Side-chain replacements in a minibinder against shikimate kinase

The target is shikimate kinase from Trebonia.

Target sequence: MIGTATTTDEDTSGGLVRGPGTGVVLVGPPTAGKSSVGALLAAELRVPFADTDALVATAAHKPVGDIFVDDGELVFREFERGAVALGLDAIKPEGGVLALGSGAVLDPDVRRMIAGQVIVYLEAGFATVAKRTGMDRPRVVIPGNPRGRLRAMLDERRPVYAELATLTVSTDDMAAEEVAADLAARLRG

Starting minibinder sequence: SKEEVKALLRKAIKVVKKNGYNNLPLIKIFLQVVWNAVTKHGLDPESSDEDDRELMKEAFKVIEDASKNPKTAKATKKFLKKLKKYKESQQ

Modelled complex:
Amino acid sequence: MIGTATTTDEDTSGGLVRGPGTGVVLVGPPTAGKSSVGALLAAELRVPFADTDALVATAAHKPVGDIFVDDGELVFREFERGAVALGLDAIKPEGGVLALGSGAVLDPDVRRMIAGQVIVYLEAGFATVAKRTGMDRPRVVIPGNPRGRLRAMLDERRPVYAELATLTVSTDDMAAEEVAADLAARLRG
Amino acid sequence: SKEEVKALLRKAIKVVKKNGYNNLPLIKIFLQVVWNAVTKHGLDPESSDEDDRELMKEAFKVIEDASKNPKTAKATKKFLKKLKKYKESQQ
Repeated sequence: MIGTATTTDEDTSGGLVRGPGTGVVLVGPPTAGKSSVGALLAAELRVPFADTDALVATAAHKPVGDIFVDDGELVFREFERGAVALGLDAIKPEGGVLALGSGAVLDPDVRRMIAGQVIVYLEAGFATVAKRTGMDRPRVVIPGNPRGRLRAMLDERRPVYAELATLTVSTDDMAAEEVAADLAARLRG
Repeated sequence: SKEEVKALLRKAIKVVKKNGYNNLPLIKIFLQVVWNAVTKHGLDPESSDEDDRELMKEAFKVIEDASKNPKTAKATKKFLKKLKKYKESQQ
């Protein structure tokens, strides 16, 4: 069985080789590059791309951050669940790529919805995330220990990403184009 | 943009119909898209533009069907009251 390819989906006509209804879902912490890597990967594979934060922002006619401030986290999470369902439907028939907001996987309903997809964890270490979010230079005293909160959030979420993942790719030393190319090669092989 | 909202609305209509109107998160984001379409882009089922008119008629049919489903009826009926008040304020 190993190493013998059947002829079920033998061509690389621009979709995933997993068969109908199977997409690629990108998970990972803030600033891991889910949107940029996802768009590049989808372009390379010639498949659709969707991003749950972008879907929510378009639906609400405002940035996700403003939804949190104006309407609260519970409202955002309700919209996010809907956006995951919309995004999956948009990408699954053609084996497309869906980028999830970093906290989406904490919701059991979201985890059930993405079950059976190829889940790619874009990994970024604490130092990398801190740098990309501007928390690597504590020249200004910031109340509430924001670096500690970031570390706690990452420590909480990493086990969830790792447990869900079909594939894991470190982004610490890679440009988005390099990550997308690496993923495309792995998904084809 | 108006074209992005229309595209999202078409997709949301399709997905809601496929899921049988009983998925509350889907209905809530769909209703939010309709709200955006009406209040930010002026889309209306009586529009002179045929594509806009047909899209919005289909969206309101989805709303009508969702108002009959026990899981989504309350949110949908609340939305319809809100939309009616908005339209009256524009007249």

All structures and binding outcomes described here are computed predictions, and none has been measured in an experiment.

Step 1 makes the replacements N36→Q + K40→R in the binder's second helix, and computed binding goes down sharply. N36 hydrogen bonds to the backbone of target T58 and rests against target H61. The longer glutamine keeps only the H61 contact, while arginine meets H61 as the lysine did. Binder K11 also loses target A90, and binder L26 loses target L86. The missing hydrogen bond is a plausible cause, though the two replacements cannot be judged separately. The starting design remains the baseline.

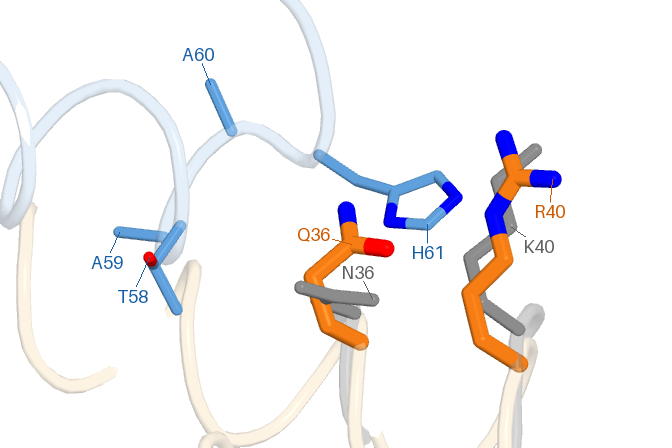
N36→Q + K40→R beside target T58, A59, A60 and H61, with old side chains in gray, new ones in orange and target residues in blue. Each close-up shows one of several predicted models, with close polar atoms joined by dashes; some don't hold up in repeat predictions, and the text doesn't count them.

Step 2, K18→R + I29→F, is expected to enhance affinity. In the first helix, arginine keeps the lysine's salt bridge to target D89 and adds a hydrogen bond to its backbone, and neighboring binder N19 gains a hydrogen bond to D89 too. In the second helix, phenylalanine keeps the isoleucine's contacts with target A59, G82, A83 and L86, gives up F79, and reaches L55 and V56. Either the richer polar network or a better-filled hydrophobic patch could be responsible. Both replacements enter the baseline.

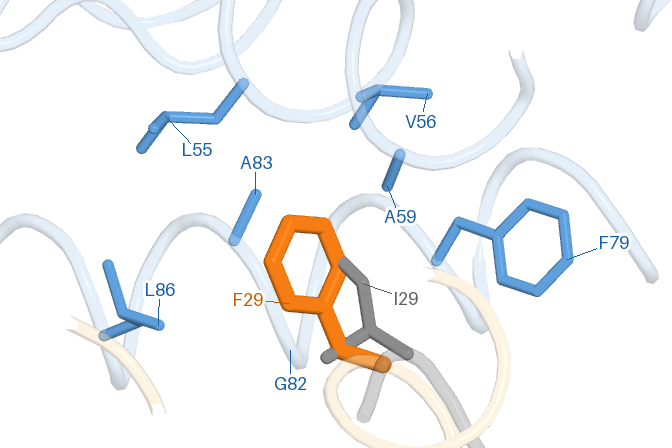
I29→F among target L55, V56, A59, F79, G82, A83 and L86.

With L26→F + K40→A in step 3, the binder is predicted to bind much more weakly. L26, in the second helix, touches target L86, and the ring spreads onto G82 and A85 as well. Alanine at 40 still meets target H61. Binder L8 gains target L86, but binder F29 loses target L55 and L86, and N19 loses its hydrogen bond to target D89. The added bulk may unsettle these neighbors, although the shorter side chain at 40 could also contribute. Neither replacement is kept.

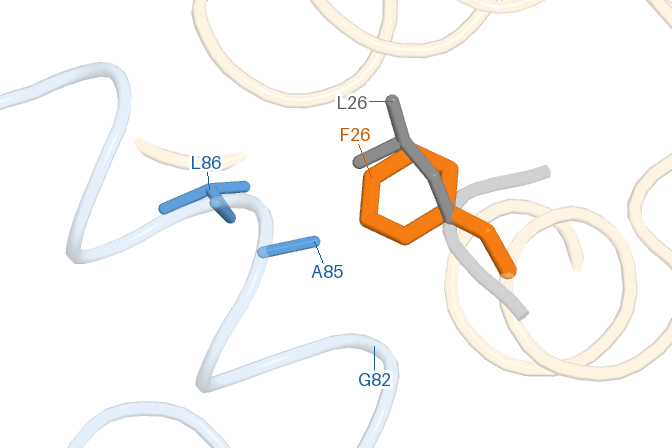
L26→F next to target G82, A85 and L86.

Step 4 tries V5→N in the first helix, and the predicted effect is negative. Both side chains only graze target T58, and binder N36 actually gains a hydrogen bond to the backbone of target A59, so the contacts do not explain the result. Asparagine may simply be a poor fit for this helical site. The baseline keeps V5.

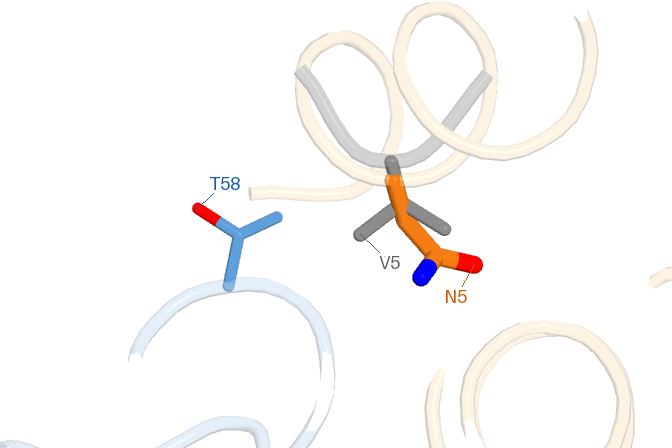
V5→N near target T58.

Step 5 combines K11→W + K40→N, and computed binding stays about level. In the baseline, K11 lies on the first helix against target L86 and A90; tryptophan covers those and extends to target A50 and L55. Asparagine at 40 preserves the contact with target H61. Binder V15 also picks up target A90, and binder Q32 hydrogen bonds to the backbone of target A59. The broader contact brings no net benefit, though one replacement could be masking the other. The baseline is unchanged.

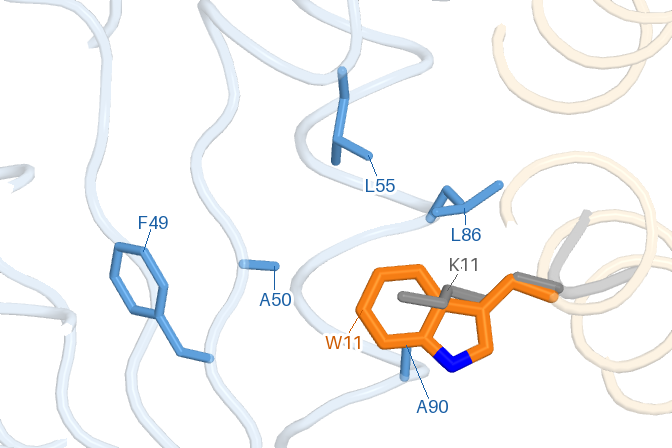
K11→W with target F49, A50, L55, L86 and A90.

R18→P, in step 6, is expected to reduce affinity greatly. Arginine holds target D89 through both a salt bridge and a backbone hydrogen bond, whereas proline makes no lasting contact with the target. Proline also lacks the amide hydrogen that a helix relies on, so it may distort the first helix in addition to removing a polar anchor. R18 stays.

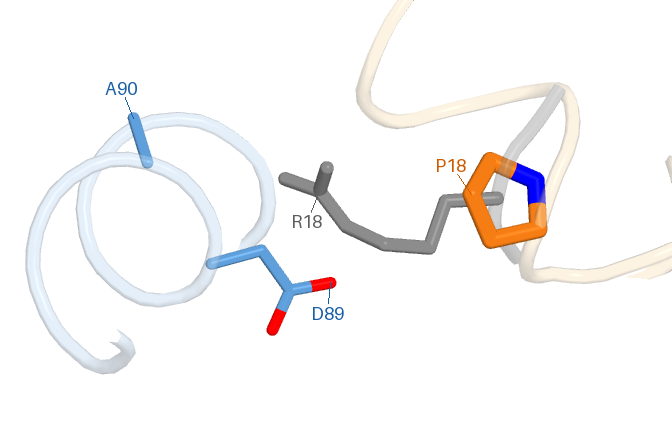
R18→P beside target D89 and A90.

In step 7 the replacement is K11→F, and computed binding goes down. Phenylalanine touches the same target residues as lysine, L86 and A90, so the contacts alone offer no explanation. One possibility is that a flat, rigid ring adapts to this surface less well than the flexible carbon chain of lysine. The replacement is dropped.

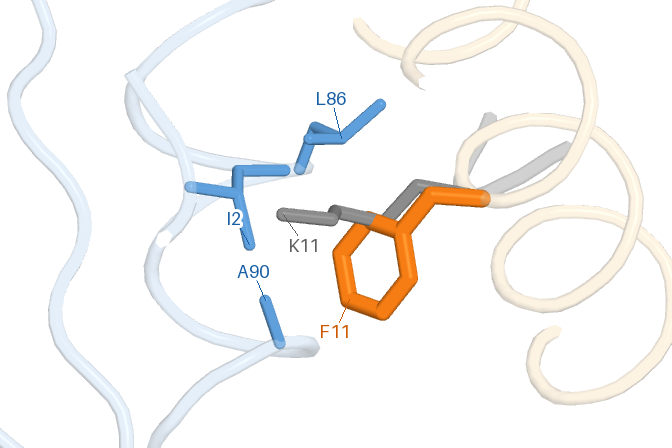
K11→F with target I2, L86 and A90.

Step 8 introduces K28→D in the second helix, and the binder is predicted to bind more weakly. K28 forms a salt bridge with target E78, while aspartate finds no stable partner on the target. A short acidic side chain cannot pair with glutamate and may repel it, which probably accounts for the loss. The baseline retains K28.

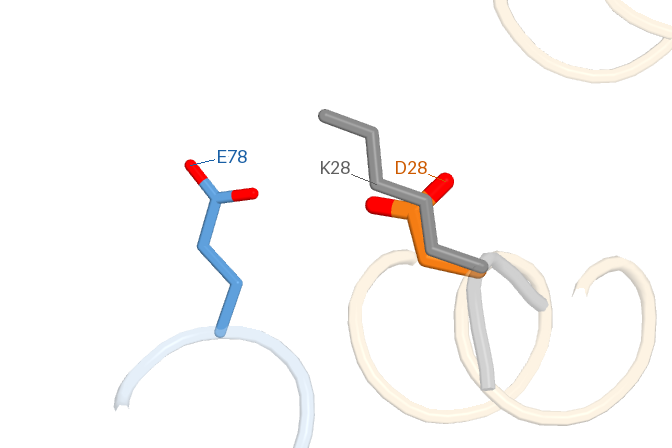
K28→D opposite target E78.

For V5→A + K11→R, step 9, the predicted effect is negative. Alanine gives up the valine's faint contact with target T58, and arginine lies against target L86 and A90 just as lysine does. These small differences do not reveal which replacement is at fault, although the bulky charged tip of arginine seems to have little to gain from two nonpolar residues. Both are discarded.

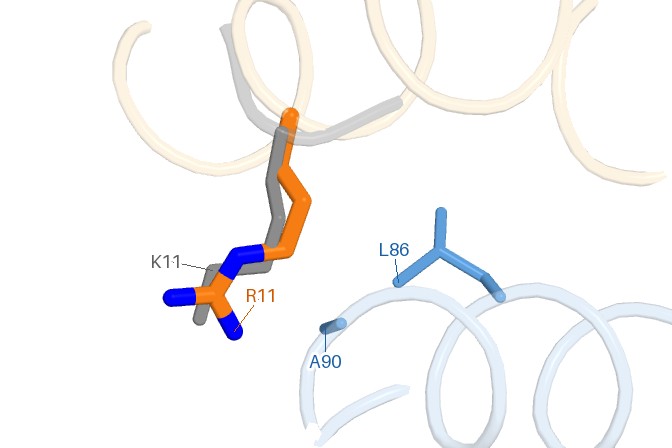
K11→R next to target L86 and A90.

Step 10 makes A12→L in the first helix, and computed binding goes down steeply. The baseline alanine only brushes target L86, and leucine presses against it more fully. A fuller hydrophobic contact is often helpful, but binder positions 11, 15, 26 and 29 already surround L86. The likely reading is that the site has little room for a larger side chain. A12 is retained.

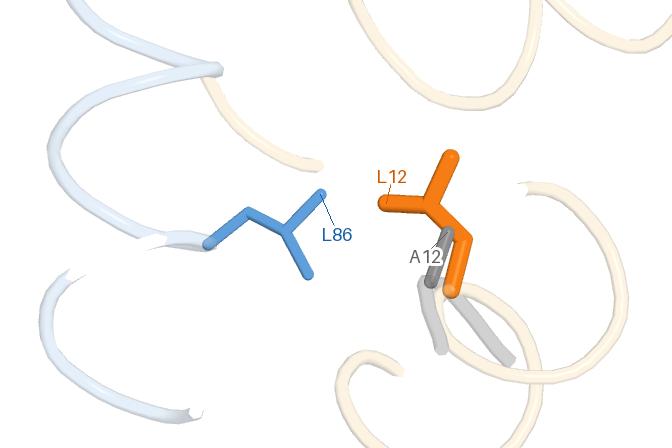
A12→L beside target L86.

Step 11, N22→T, is expected to leave affinity essentially unchanged. The position lies in the loop between the binder's first two helices, and neither asparagine nor threonine makes a consistent contact with the target. Exchanging one small polar residue for another here appears to matter little, and the baseline keeps N22.

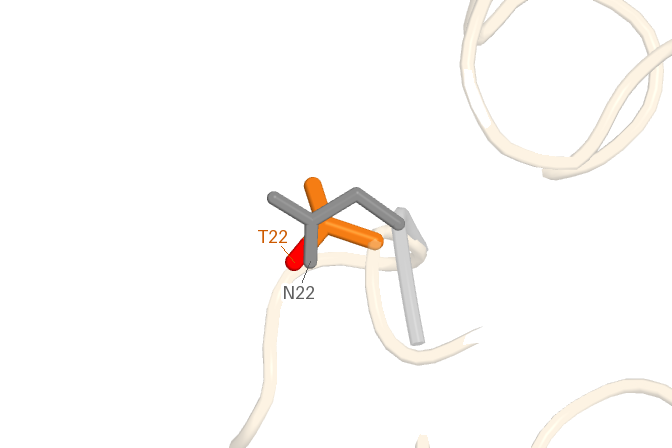
N22→T in a binder loop, with no target residue close enough to be drawn.

Step 12 pairs L26→N + H41→Y, and the predicted effect is strongly negative. Asparagine loses the leucine's contact with target L86 and only skims G82 and A85. Farther along the second helix, tyrosine leans on target H61, which the histidine hardly reached. Binder L8 gains target L86 and R18 lies closer against target D89, but binder K11, N19 and Q32 lose their links to target A90, D89 and A59, respectively. A polar group on the hydrophobic patch is a reasonable suspect, though the tyrosine may share the blame. Neither is carried forward.

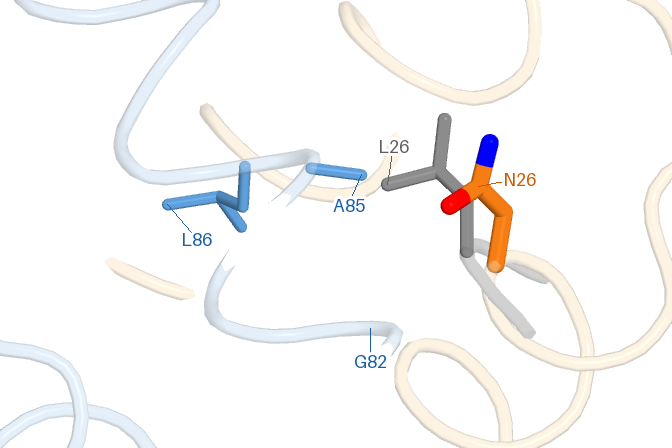
L26→N with target G82, A85 and L86.

In step 13, K40→H is made alone, and computed binding goes up. Lysine simply rests against target H61; histidine keeps that contact and adds a hydrogen bond to it. The imidazole ring can donate or accept such a bond, which suits a histidine partner. Arginine, alanine and asparagine at this position all touched H61 without bonding to it, so the new bond is the likely source of the gain. H40 joins the baseline.

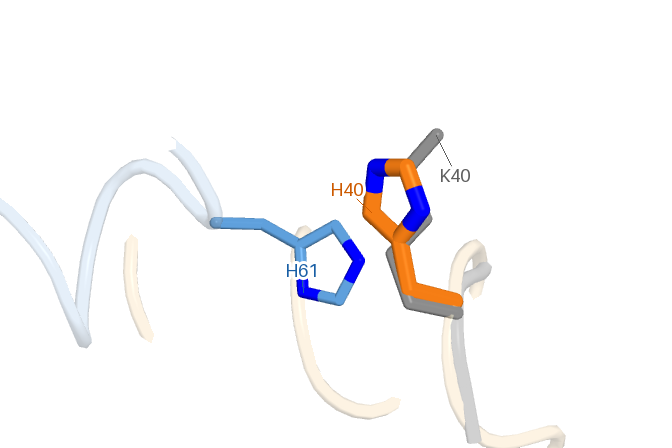
K40→H beside target H61.

With L8→M in step 14, the binder is predicted to bind more weakly. L8, in the first helix, sits against target T58 and A59, and methionine keeps both while also reaching target L55. No lost contact explains the decline. The more flexible methionine may cost more to hold in place, or may fit less snugly than branched leucine. L8 stays.

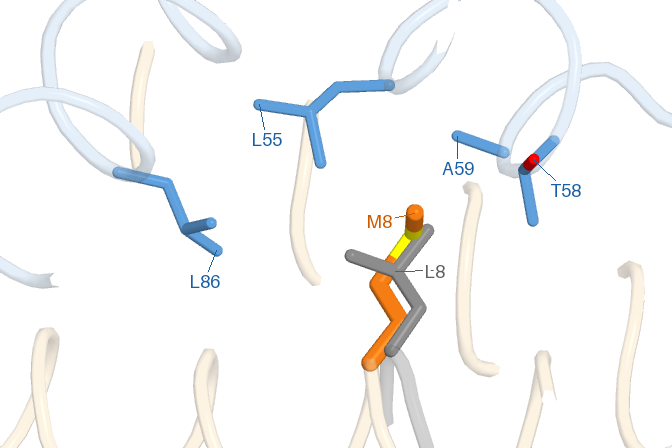
L8→M among target L55, T58, A59 and L86.

Step 15 tries E4→Q near the start of the first helix, and the predicted effect is neutral. Glutamate and glutamine each make only glancing contact with target T58. The negative charge seems unimportant at this edge of the interface, and the baseline keeps E4.

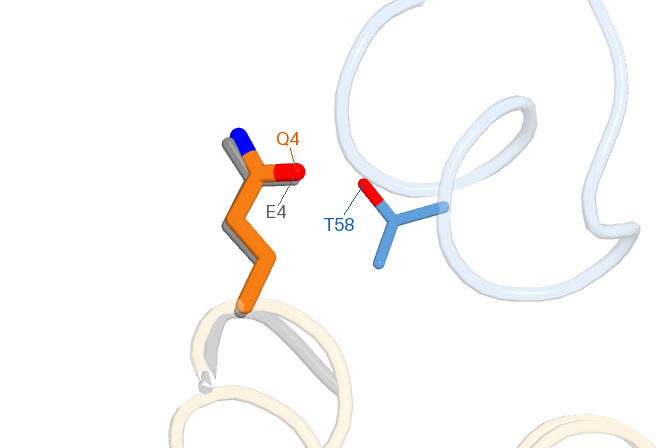
E4→Q near target T58.

Step 16, K11→L, is expected to enhance affinity. The target partners are still L86 and A90, so the difference probably lies in the quality of the contact: leucine offers these nonpolar residues a compact aliphatic surface with no charge to accommodate. Hydrophobicity alone does not seem sufficient, since phenylalanine lowered computed binding here and tryptophan, paired with K40→N, left it level. L11 becomes part of the baseline.

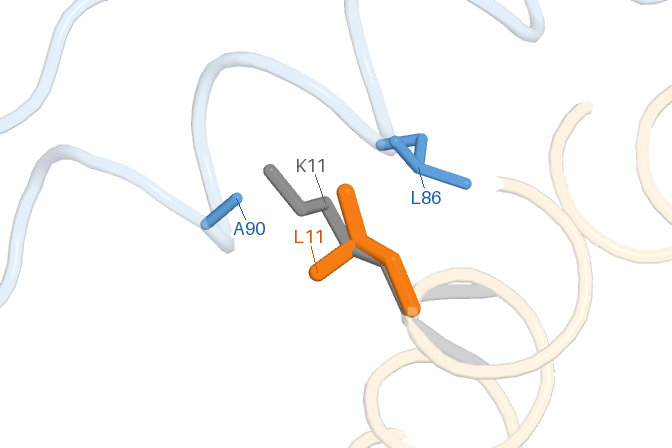
K11→L next to target L86 and A90.

Step 17 makes V33→I + D49→E, and computed binding holds about steady. In the second helix, isoleucine meets target A59 as valine does, and binder F29 gains a contact with target F79. Position 49 lies in a binder loop and has no sustained target contact with either acidic residue. Both replacements are conservative, which fits the outcome, and neither is adopted.

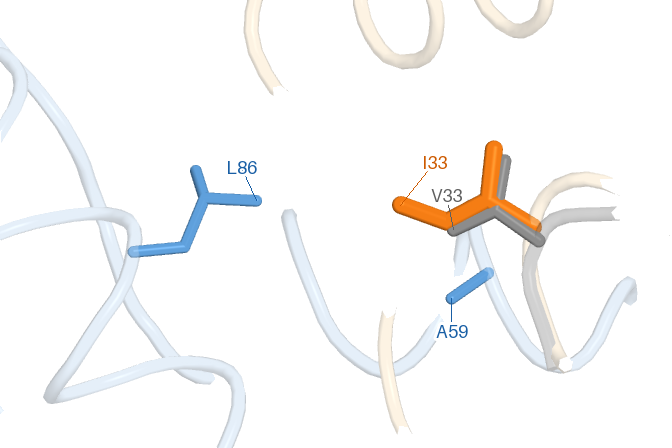
V33→I with target A59 and L86.

The best design overall is the baseline set in step 16, carrying K11→L + K18→R + I29→F + K40→H. It is predicted to bind far more tightly than the starting design, and its interface is modelled with confidence.

Final minibinder sequence: SKEEVKALLRLAIKVVKRNGYNNLPLIKFFLQVVWNAVTHHGLDPESSDEDDRELMKEAFKVIEDASKNPKTAKATKKFLKKLKKYKESQQ

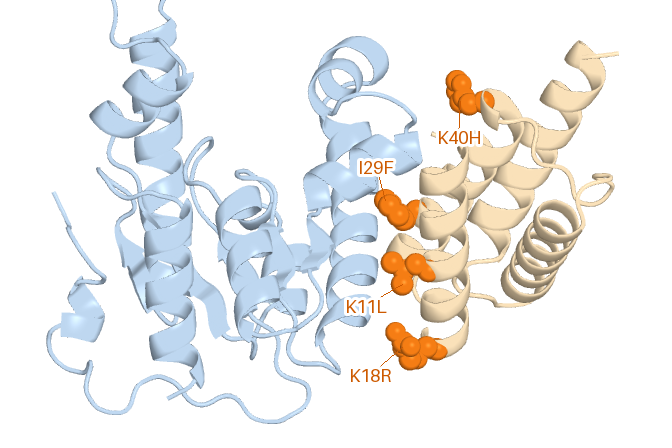
The whole final complex, with the target in pale blue, the binder in pale orange and the side chains that differ from the start as orange spheres.

Against this target, the predictions favor two helices that lay a closely fitted hydrophobic face over the surface around target A59 and L86. Binder F29 sits at its center, touching both along with target L55, V56, G82 and A83, although its benefit was seen only together with R18. Aliphatic side chains of moderate size surround it: leucine at binder positions 8, 11 and 26, and valine at 15 and 33, with isoleucine apparently tolerated at 33. Binder P25 against target R81, and Q32 against target A59 and F79, extend the face but were never varied.

Around that center, the predictions favor polar residues with specific partners. Binder R18 and N19 engage target D89, and a positive side chain at binder position 28 pairs with target E78. At the other end, binder N36 hydrogen bonds to the backbone of target T58, and both N36 and H40 hydrogen bond to target H61.

The predictions disfavor proline at binder position 18, aspartate at 28, leucine in place of the small A12, phenylalanine at 11, methionine at 8 and asparagine at 5. Replacing L26 with an aromatic or polar residue, or lengthening N36, also looks costly, though each was tried only alongside another replacement. The mild replacements at binder positions 4, 22 and 49 show little effect. Touching more of the target does not by itself raise computed binding; the favored side chains are those whose size and chemistry match the spot they face.